The starting design is a nanobody that sits across a helical patch and a neighbouring strand of its target, an antibiotic biosynthesis monooxygenase from Actinomycetes. All structures and outcomes here are computed, and none has been checked by experiment.

Target sequence: MIDSGEADGLLLVAVVDMSPGDPARGKQYEDAVLALLPRHGGTLQQRLHSTDARSEVHVIRFESRAGYNTFMSDPDRLSLRASFAEAAPTTRVIEVAEPHI

Starting nanobody: QLQLVESGGGLVQAGGSLRLSCTASGFALVMGWFRQGPGKEREFVASIRGSDGTTFYADSVKGRFTISRDNAKNTLYLQMNSLKSEDTAVYYCAAEGMSGTTQGDLRLYWGKGTRVTVSS

Folding the sequences together gives this model.
């Protein structure tokens, strides 16, 4: 049987680069944004920090693309990003797949 | 790069109306209006989801302000009615965009702002 998670799910890697002047504020922003994930069927599977605390890598699974789309358009996420302004990190999102060995 | 250009700010009497516009140079996942009053921090006003047009409002503006979006023109509007002196602020258009549909660089973009002054 095809696993419904593999057929419908979405696996993402977010590479997060903190603001040079304020990594602590960047972490506060990411804490708040990641807390929105369950609302949209998202799960933070792994959260890694660079050794210099200037970057994070997040592995995020969504149960569906629809959940990802609603997360990305959630006005609470826009409001958080706006209120942190220049302290909000820059984020690169990559769609990935687990290899089947 | 997403560029945002606001217009429609000005001086208006209390109780009056004003319509702000913001034209985006490309696709945005979500767009919204924020404002910053004298001596205050920037605050959320209203937003609209690009995918289905669902709208969201700060409590202080519900019933008085209406956000809408013309996707064909890539233009966001804010109709402001029953204006009060407390609405005096610089109004900023904001948008989040990404170069691809699912992946890419997620960036927040701001307009330069348009000033709204509500006089008694």
């Amino acid at each position: 049987m095809i696993d419904s998670g593999e057929a419908d799910g979405l696996l993402l890697v977010a590479v997060v680069d903190m603001s040079p002047g304020d990594p602590a504020r960047g972490k506060q922003y990411e804490d708040a944004v990641l807390a929105l994930l369950p609302r949209h069927g998202g799960t933070l599977q792994q959260r890694l920090h660079s050794t210099d605390a200037r970057s994070e890598v997040h592995v995020i699974r969504f149960e569906s693309r629809a959940g990802y789309n609603t997360f990305m358009s959630d006005p609470d996420r826009l409001s958080l990003r706006a209120s942190f302004a220049e302290a909000a990190p820059t984020t690169r999102v990559i769609e990935v797949a687990e290899p089947h060995i | 790069q997403l560029q945002l250009v606001e217009s429609g700010g000005g001086l208006v009497q209390a109780g009056g109306s004003l319509r702000l516009s913001c034209t985006a140079s490309g696709f945005a996942l979500v767009m919204g209006w924020f404002r910053q009053g004298p001596g205050k921090e920037r605050e959320f006003v209203a937003s609209i989801r690009g995918s289905d047009g669902t709208t969201f409002y700060a409590d202080s503006v519900k019933g008085r302000f209406t956000i809408s979006r013309d996707n064909a023109k890539n233009t966001l509007y804010l109709q402001m009615n029953s204006l009060k002196s407390e609405d005096t602020a610089v109004y900023y258009c904001a948008a989040e965009g990404m170069s691809g549909t699912t992946q890419g660089d997620l960036r927040l973009y701001w307009g330069k702002g348009t000033r709204v002054t509500v006089s008694s």

Numbering is sequential along each chain, with no antibody scheme applied. The binder's CDR3 loop runs beside the target strand, where binder G104 and L106 pair backbone to backbone with target V93 and T91. Binder F34, F56, L108 and W110 lie against the helical patch, and binder E96 forms salt bridges with target R77 and R81. Every edit is to the binder, and each trial starts from the best design so far and is compared with it.

Trial 1 is G104->Y, at the glycine whose backbone bonds to target V93. Predicted binding is weaker. The variant has no reliable placement on the target, so its contacts are unknown, but a bulky ring may be hard to fit where the backbones meet.

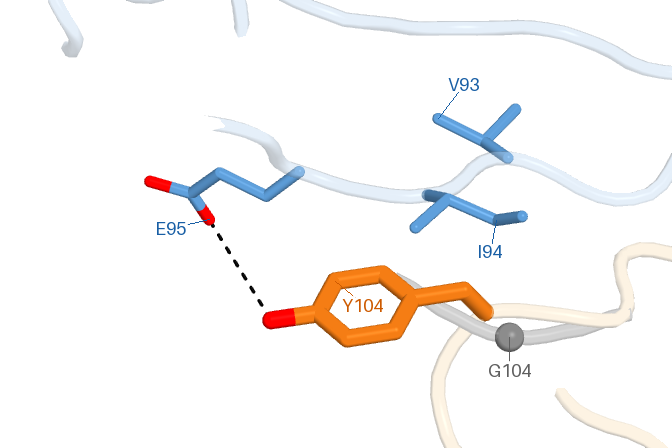
G104->Y beside target V93, I94 and E95, with the old side chain in gray, the new one in orange and target residues in blue. Each close-up shows one of several predicted models, with close polar atoms joined by dashes; the discussion ignores those that don't recur across predictions.

Trial 2, G32->V, adds a side chain where the binder only grazes target L78. Predicted affinity is essentially unchanged, and the edit is not kept. The valine does rest against L78, but contacts elsewhere are both gained and lost, perhaps cancelling out.

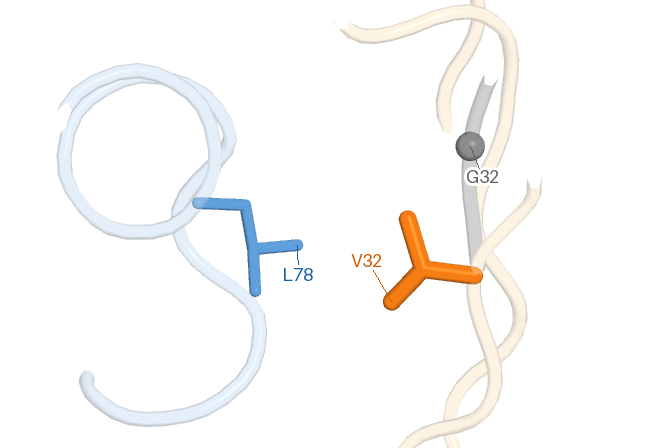
G32->V next to target L78.

Trial 3 combines L29->M/G50->V/R107->N. Binder L29 lies against target M72, G50 has no lasting contact, and R107 brushes target R81 and T90. The variant comes out ahead in the prediction, and all three edits are carried forward. The methionine only skims target M72, and neither other new residue holds a contact, so the contacts do not explain the gain. Removing a positive charge near target R81 might help, but no edit can be credited alone.

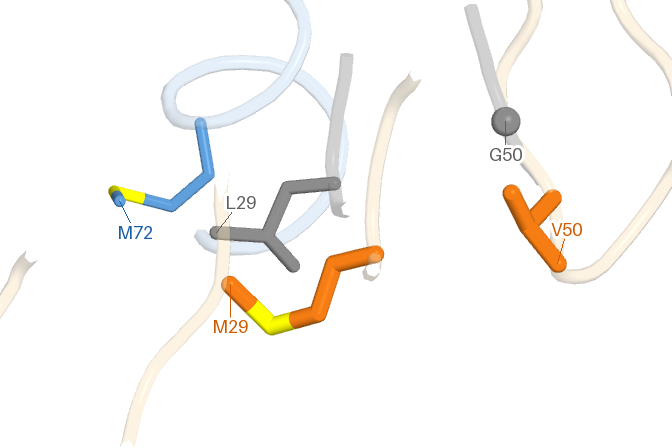
L29->M and G50->V, shown with target M72.

Trial 4 makes S47->T/E96->R/T102->A. Binder S47 lightly touches target S73 and L78, while E96 pairs with target R77 and R81 and leans on L78. Binder T102 meets target L10 and hydrogen-bonds to R65 and Y68. The modelled interaction gets much weaker, and no dependable arrangement emerges. An arginine facing two target arginines is a plausible cause, though the other edits may contribute.

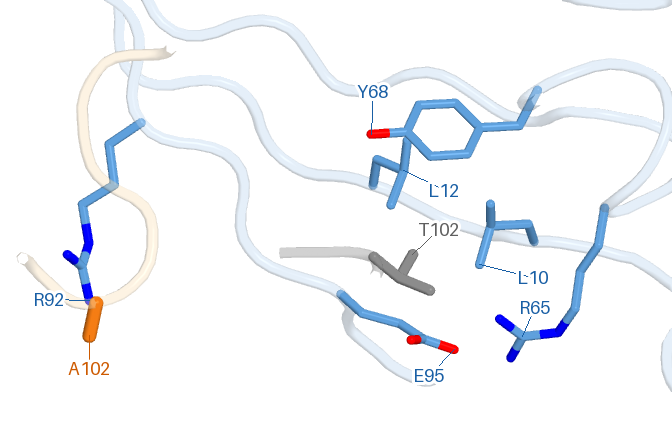
T102->A laid onto the earlier design's pose, with target L10, R65, Y68 and E95 among the residues around it.

In trial 5, Q103->P replaces a glutamine that rests on target I94 and hydrogen-bonds to the backbone of target E95. Predicted affinity decreases sharply. The binder's position becomes uncertain. Proline lacks a backbone NH and restricts the chain's shape, which probably disrupts the loop's run along the strand.

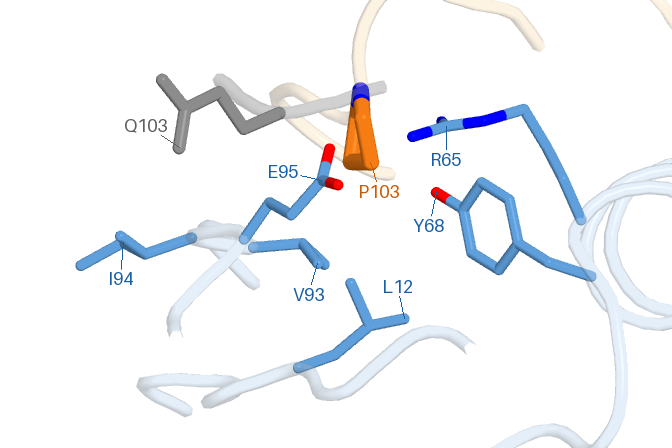
Q103->P near target V93, I94 and E95.

Trial 6, E96->D, shortens the acid that bridges target R77 and R81 and touches L78. This one comes out behind in the prediction. The aspartate keeps only the R77 salt bridge, and binder M98 loses touch with target V93. With the charge unchanged, the likely difference is how comfortably the shorter side chain positions it.

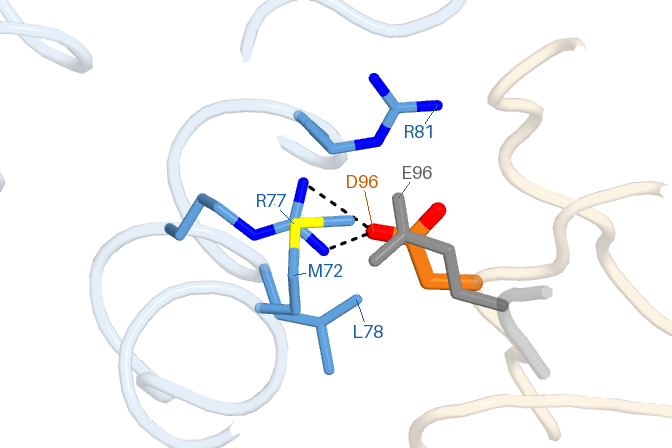
E96->D with target M72, R77, L78 and R81.

Trial 7 is F56->Y/T102->V/Q103->P. The phenylalanine sits on target P75, the threonine contacts target L10, R65 and Y68, and the glutamine engages target I94 and E95. Predicted binding is far weaker, with no trustworthy model of the complex. The proline causes a large loss by itself, so little can be learned about the other two edits.

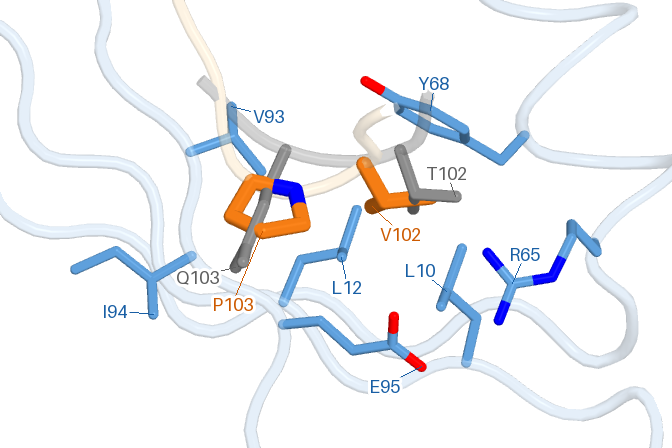
Q103->P and T102->V among target L10, R65, Y68, I94 and E95.

Trial 8, D105->Q, exchanges an aspartate that forms a salt bridge with target R92 for a neutral amide. The modelled interaction gets stronger, and the edit joins the best design so far. In place of the salt bridge, the glutamine hydrogen-bonds to the backbone of target T91. That bond may secure the loop to the strand better than a charge pair that has to compete with water.

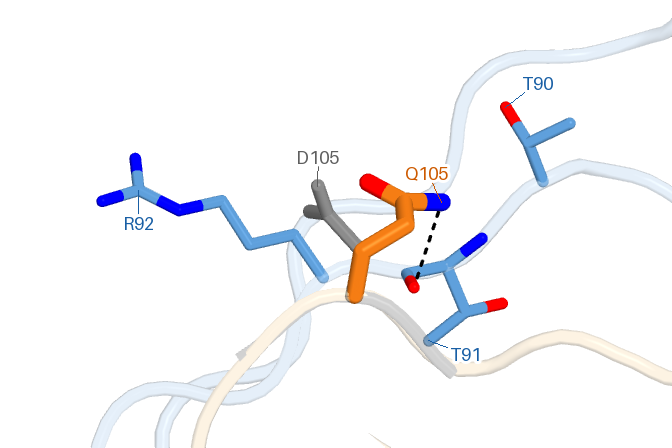
D105->Q alongside target T90, T91 and R92.

Trial 9 makes E96->G, removing a side chain that now pairs with target R77 and lies against L78. Predicted affinity decreases. Glycine holds no contact, and the links from binder M98 to target V93 and from binder Q105 to target T91 disappear, although some packing is gained elsewhere. Together with the aspartate result, this suggests that both the charge and the length of glutamate matter.

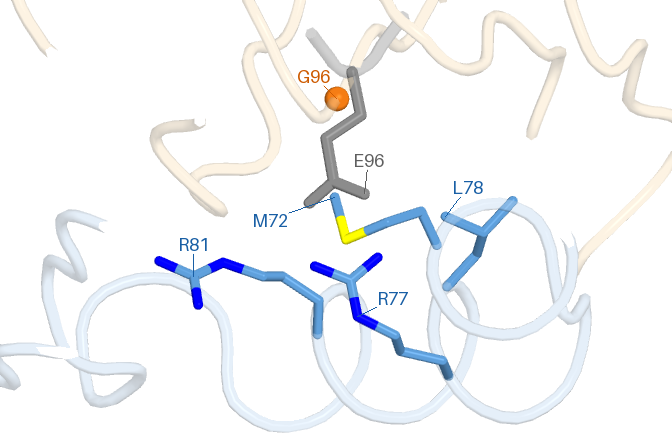
E96->G facing target R77, L78 and R81.

Trial 10, G104->P, changes the glycine paired with the backbone of target V93. The variant falls far behind in the prediction and cannot be placed with confidence. Proline cannot donate a backbone hydrogen bond and fits poorly within a strand, so it probably breaks the pairing.

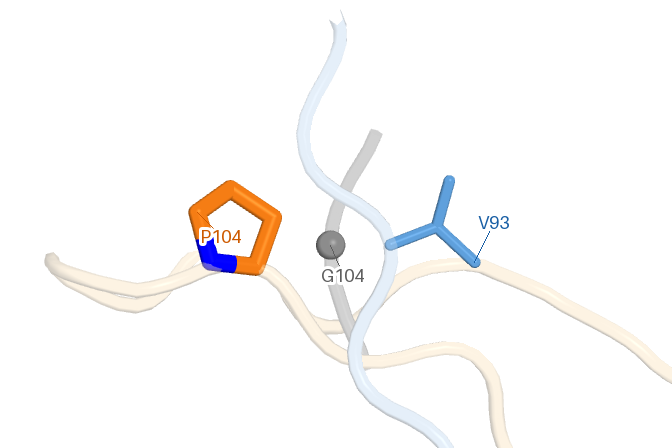
G104->P opposite target V93.

Trial 11 combines S47->G/M98->E/L106->K. Binder S47 just reaches target P75, and M98 rests on target V93. Binder L106 fits against target M72 and T91 while bonding to the T91 backbone. Predicted binding is much weaker, and the complex has no settled geometry. Two charges replacing nonpolar side chains could be costly to bury, though this trial cannot separate the edits.

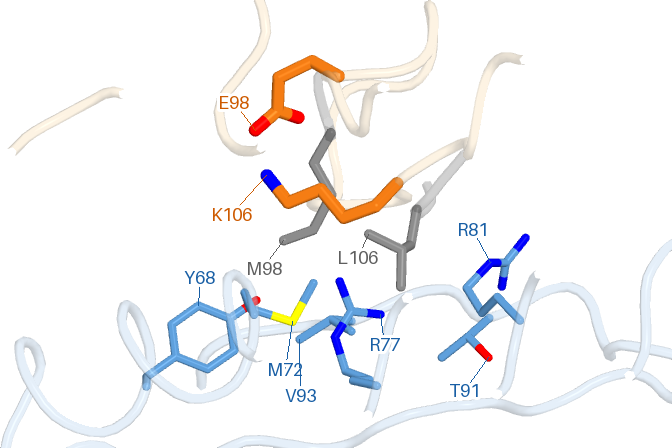
L106->K and M98->E with target M72, R77, R81, T91 and V93.

In trial 12, L106->F puts an aromatic ring in place of the leucine that contacts target M72 and T91. Predicted affinity decreases steeply. No reliable binding mode remains. Nonpolar character alone seems insufficient here, and the ring may be too large or rigid for the space between helix and strand.

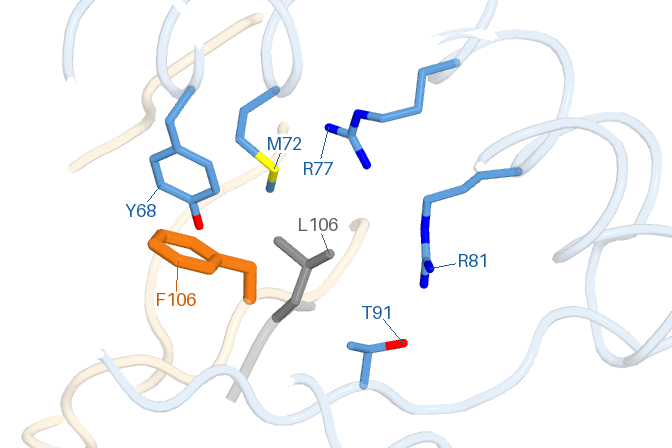
L106->F near target Y68, M72, R81 and T91.

Trial 13, S47->D, alters a serine in glancing contact with target P75. The modelled interaction gets far weaker. The aspartate presses against P75, while binder F44 loses that contact, binder R49 loses its hydrogen bond to target S73, and binder E96 leaves target L78. New packing appears elsewhere, but a charge beside this nonpolar patch probably unsettles its neighbours.

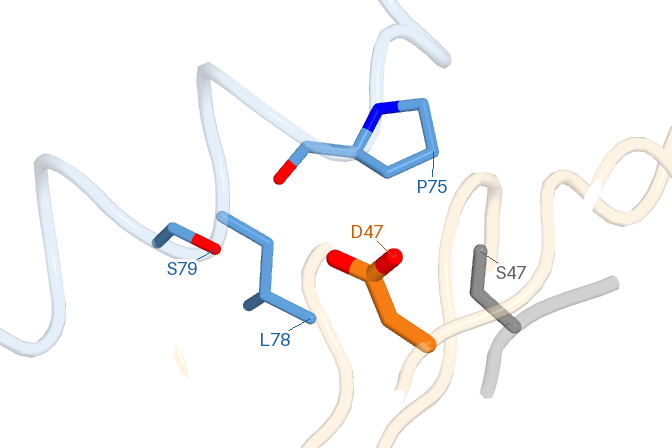
S47->D beside target P75, L78 and S79.

Trial 14 is F56->I/Q103->R/L108->D. The phenylalanine covers target P75, the glutamine meets target I94 and E95, and the leucine lies along target R81. The design comes out far behind in the prediction. Its placement is too uncertain to read contacts from, and with three separate contact sites changed, the loss cannot be assigned to one.

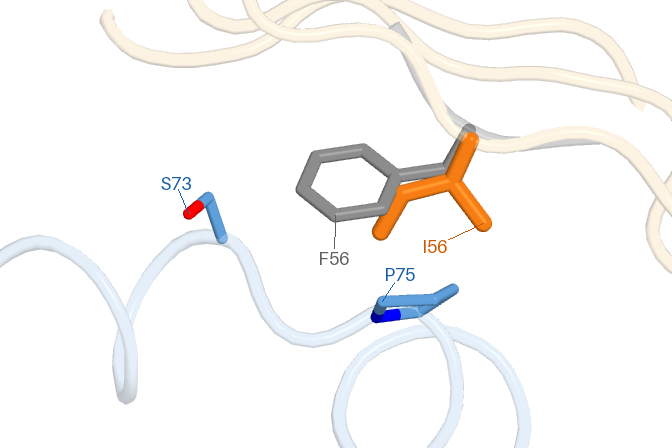
F56->I laid onto the earlier design's pose, with target S73 and P75.

Trial 15, L108->V, trims the leucine lying along target R81. Predicted binding is weaker. Valine still touches R81, so no lost contact accounts for the result. It may simply cover less of the arginine's nonpolar stem.

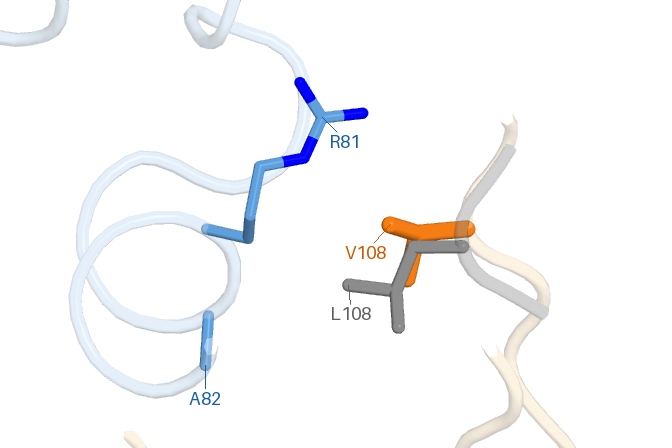
L108->V with target R81 and A82.

Trial 16 makes L106->K alone, at the leucine set against target M72 and T91. There is a large decrease in predicted affinity, and the binder finds no convincing position. This edit is therefore enough to produce a loss like that of trial 11. Lysine probably suffers from bringing positive charge into a nonpolar site close to target R77 and R81.

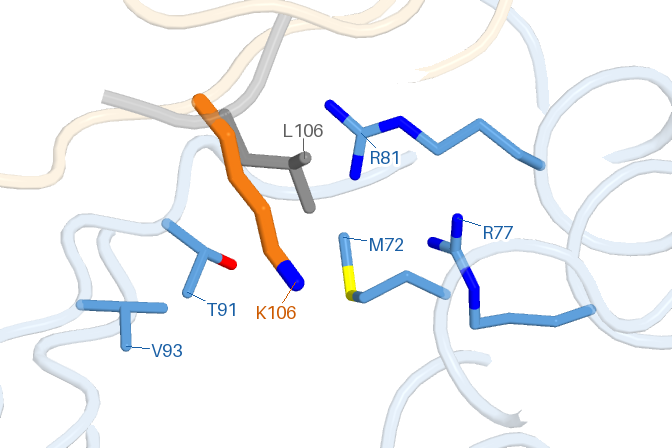
L106->K among target M72, R77, R81, T91 and V93.

Trial 17 combines E96->D/G104->E/L106->I. Binder E96 contacts target R77 and L78, G104 pairs with target V93, and L106 pairs with target T91 and touches M72. The modelled interaction gets weaker. Both backbone pairings survive, the new glutamate hydrogen-bonds to target Y68, and the isoleucine adds contact with target V93. The aspartate even reaches both target arginines here. However, binder M98 leaves target V93 and binder Q105 loses its bond to target T91, which may outweigh these additions. E96->D is unfavorable alone, so the effect of the other two edits stays open.

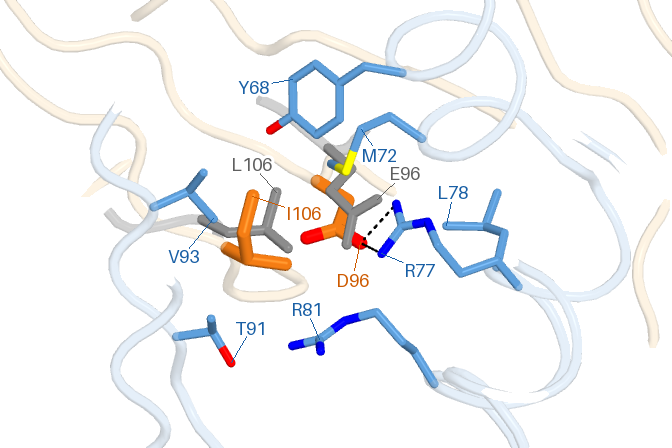
L106->I and E96->D with target M72, R77, R81, T91 and V93.

Trial 18, T101->G, removes a loop side chain that has no stable contact with the target. Predicted affinity increases, and the edit is kept. The glycine makes no lasting contact either, but binder M98 now reaches target M72, and binder T102 and Q103 gain contacts with target E95. Binder V30 loses target S73. Added backbone freedom may let the loop settle more closely.

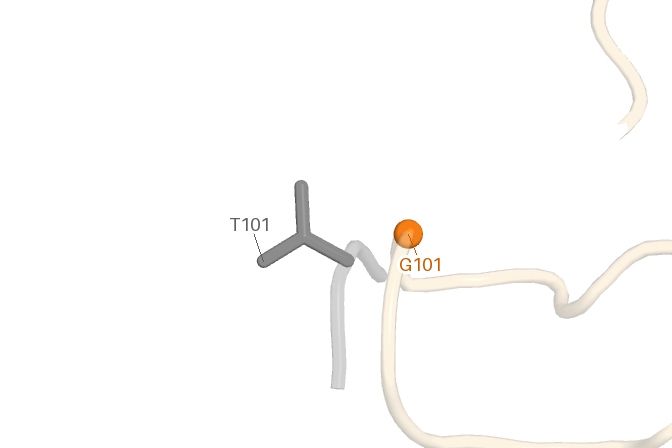
T101->G, with no target residue near enough to be drawn.

The best design overall is that of trial 18, which carries L29->M/G50->V/T101->G/D105->Q/R107->N. Its predicted binding is far stronger than that of the starting design, and its interface is modelled with moderate confidence.

Final nanobody: QLQLVESGGGLVQAGGSLRLSCTASGFAMVMGWFRQGPGKEREFVASIRVSDGTTFYADSVKGRFTISRDNAKNTLYLQMNSLKSEDTAVYYCAAEGMSGGTQGQLNLYWGKGTRVTVSS

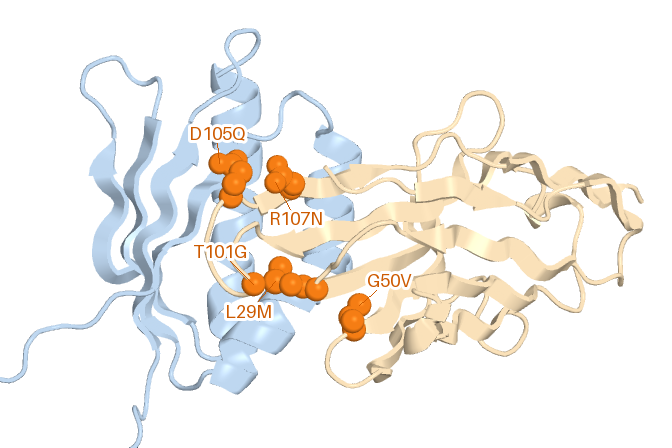
The whole final complex, with the target in pale blue, the binder in pale orange and side chains that differ from the start as orange spheres.

Against this target, the predictions favor a loop that pairs with the strand from target T91 to E95, carried by binder positions 103 to 106. They prefer glutamine at 103, glycine at 104, glutamine over aspartate at 105 and leucine at 106, with a flexible glycine just upstream at 101. On the helical side, they favor glutamate at binder 96 facing target R77 and R81, and leucine over valine at binder 108. Binder F34, F44, F56 and W110 supply aromatic packing from target P75 to A82, and binder M98 spans target M72 and V93, although none of these is tested alone. The changes to avoid in the binder are proline at 103 or 104, tyrosine at 104, phenylalanine or lysine at 106, aspartate at 47, and shortening or removing the acid at 96.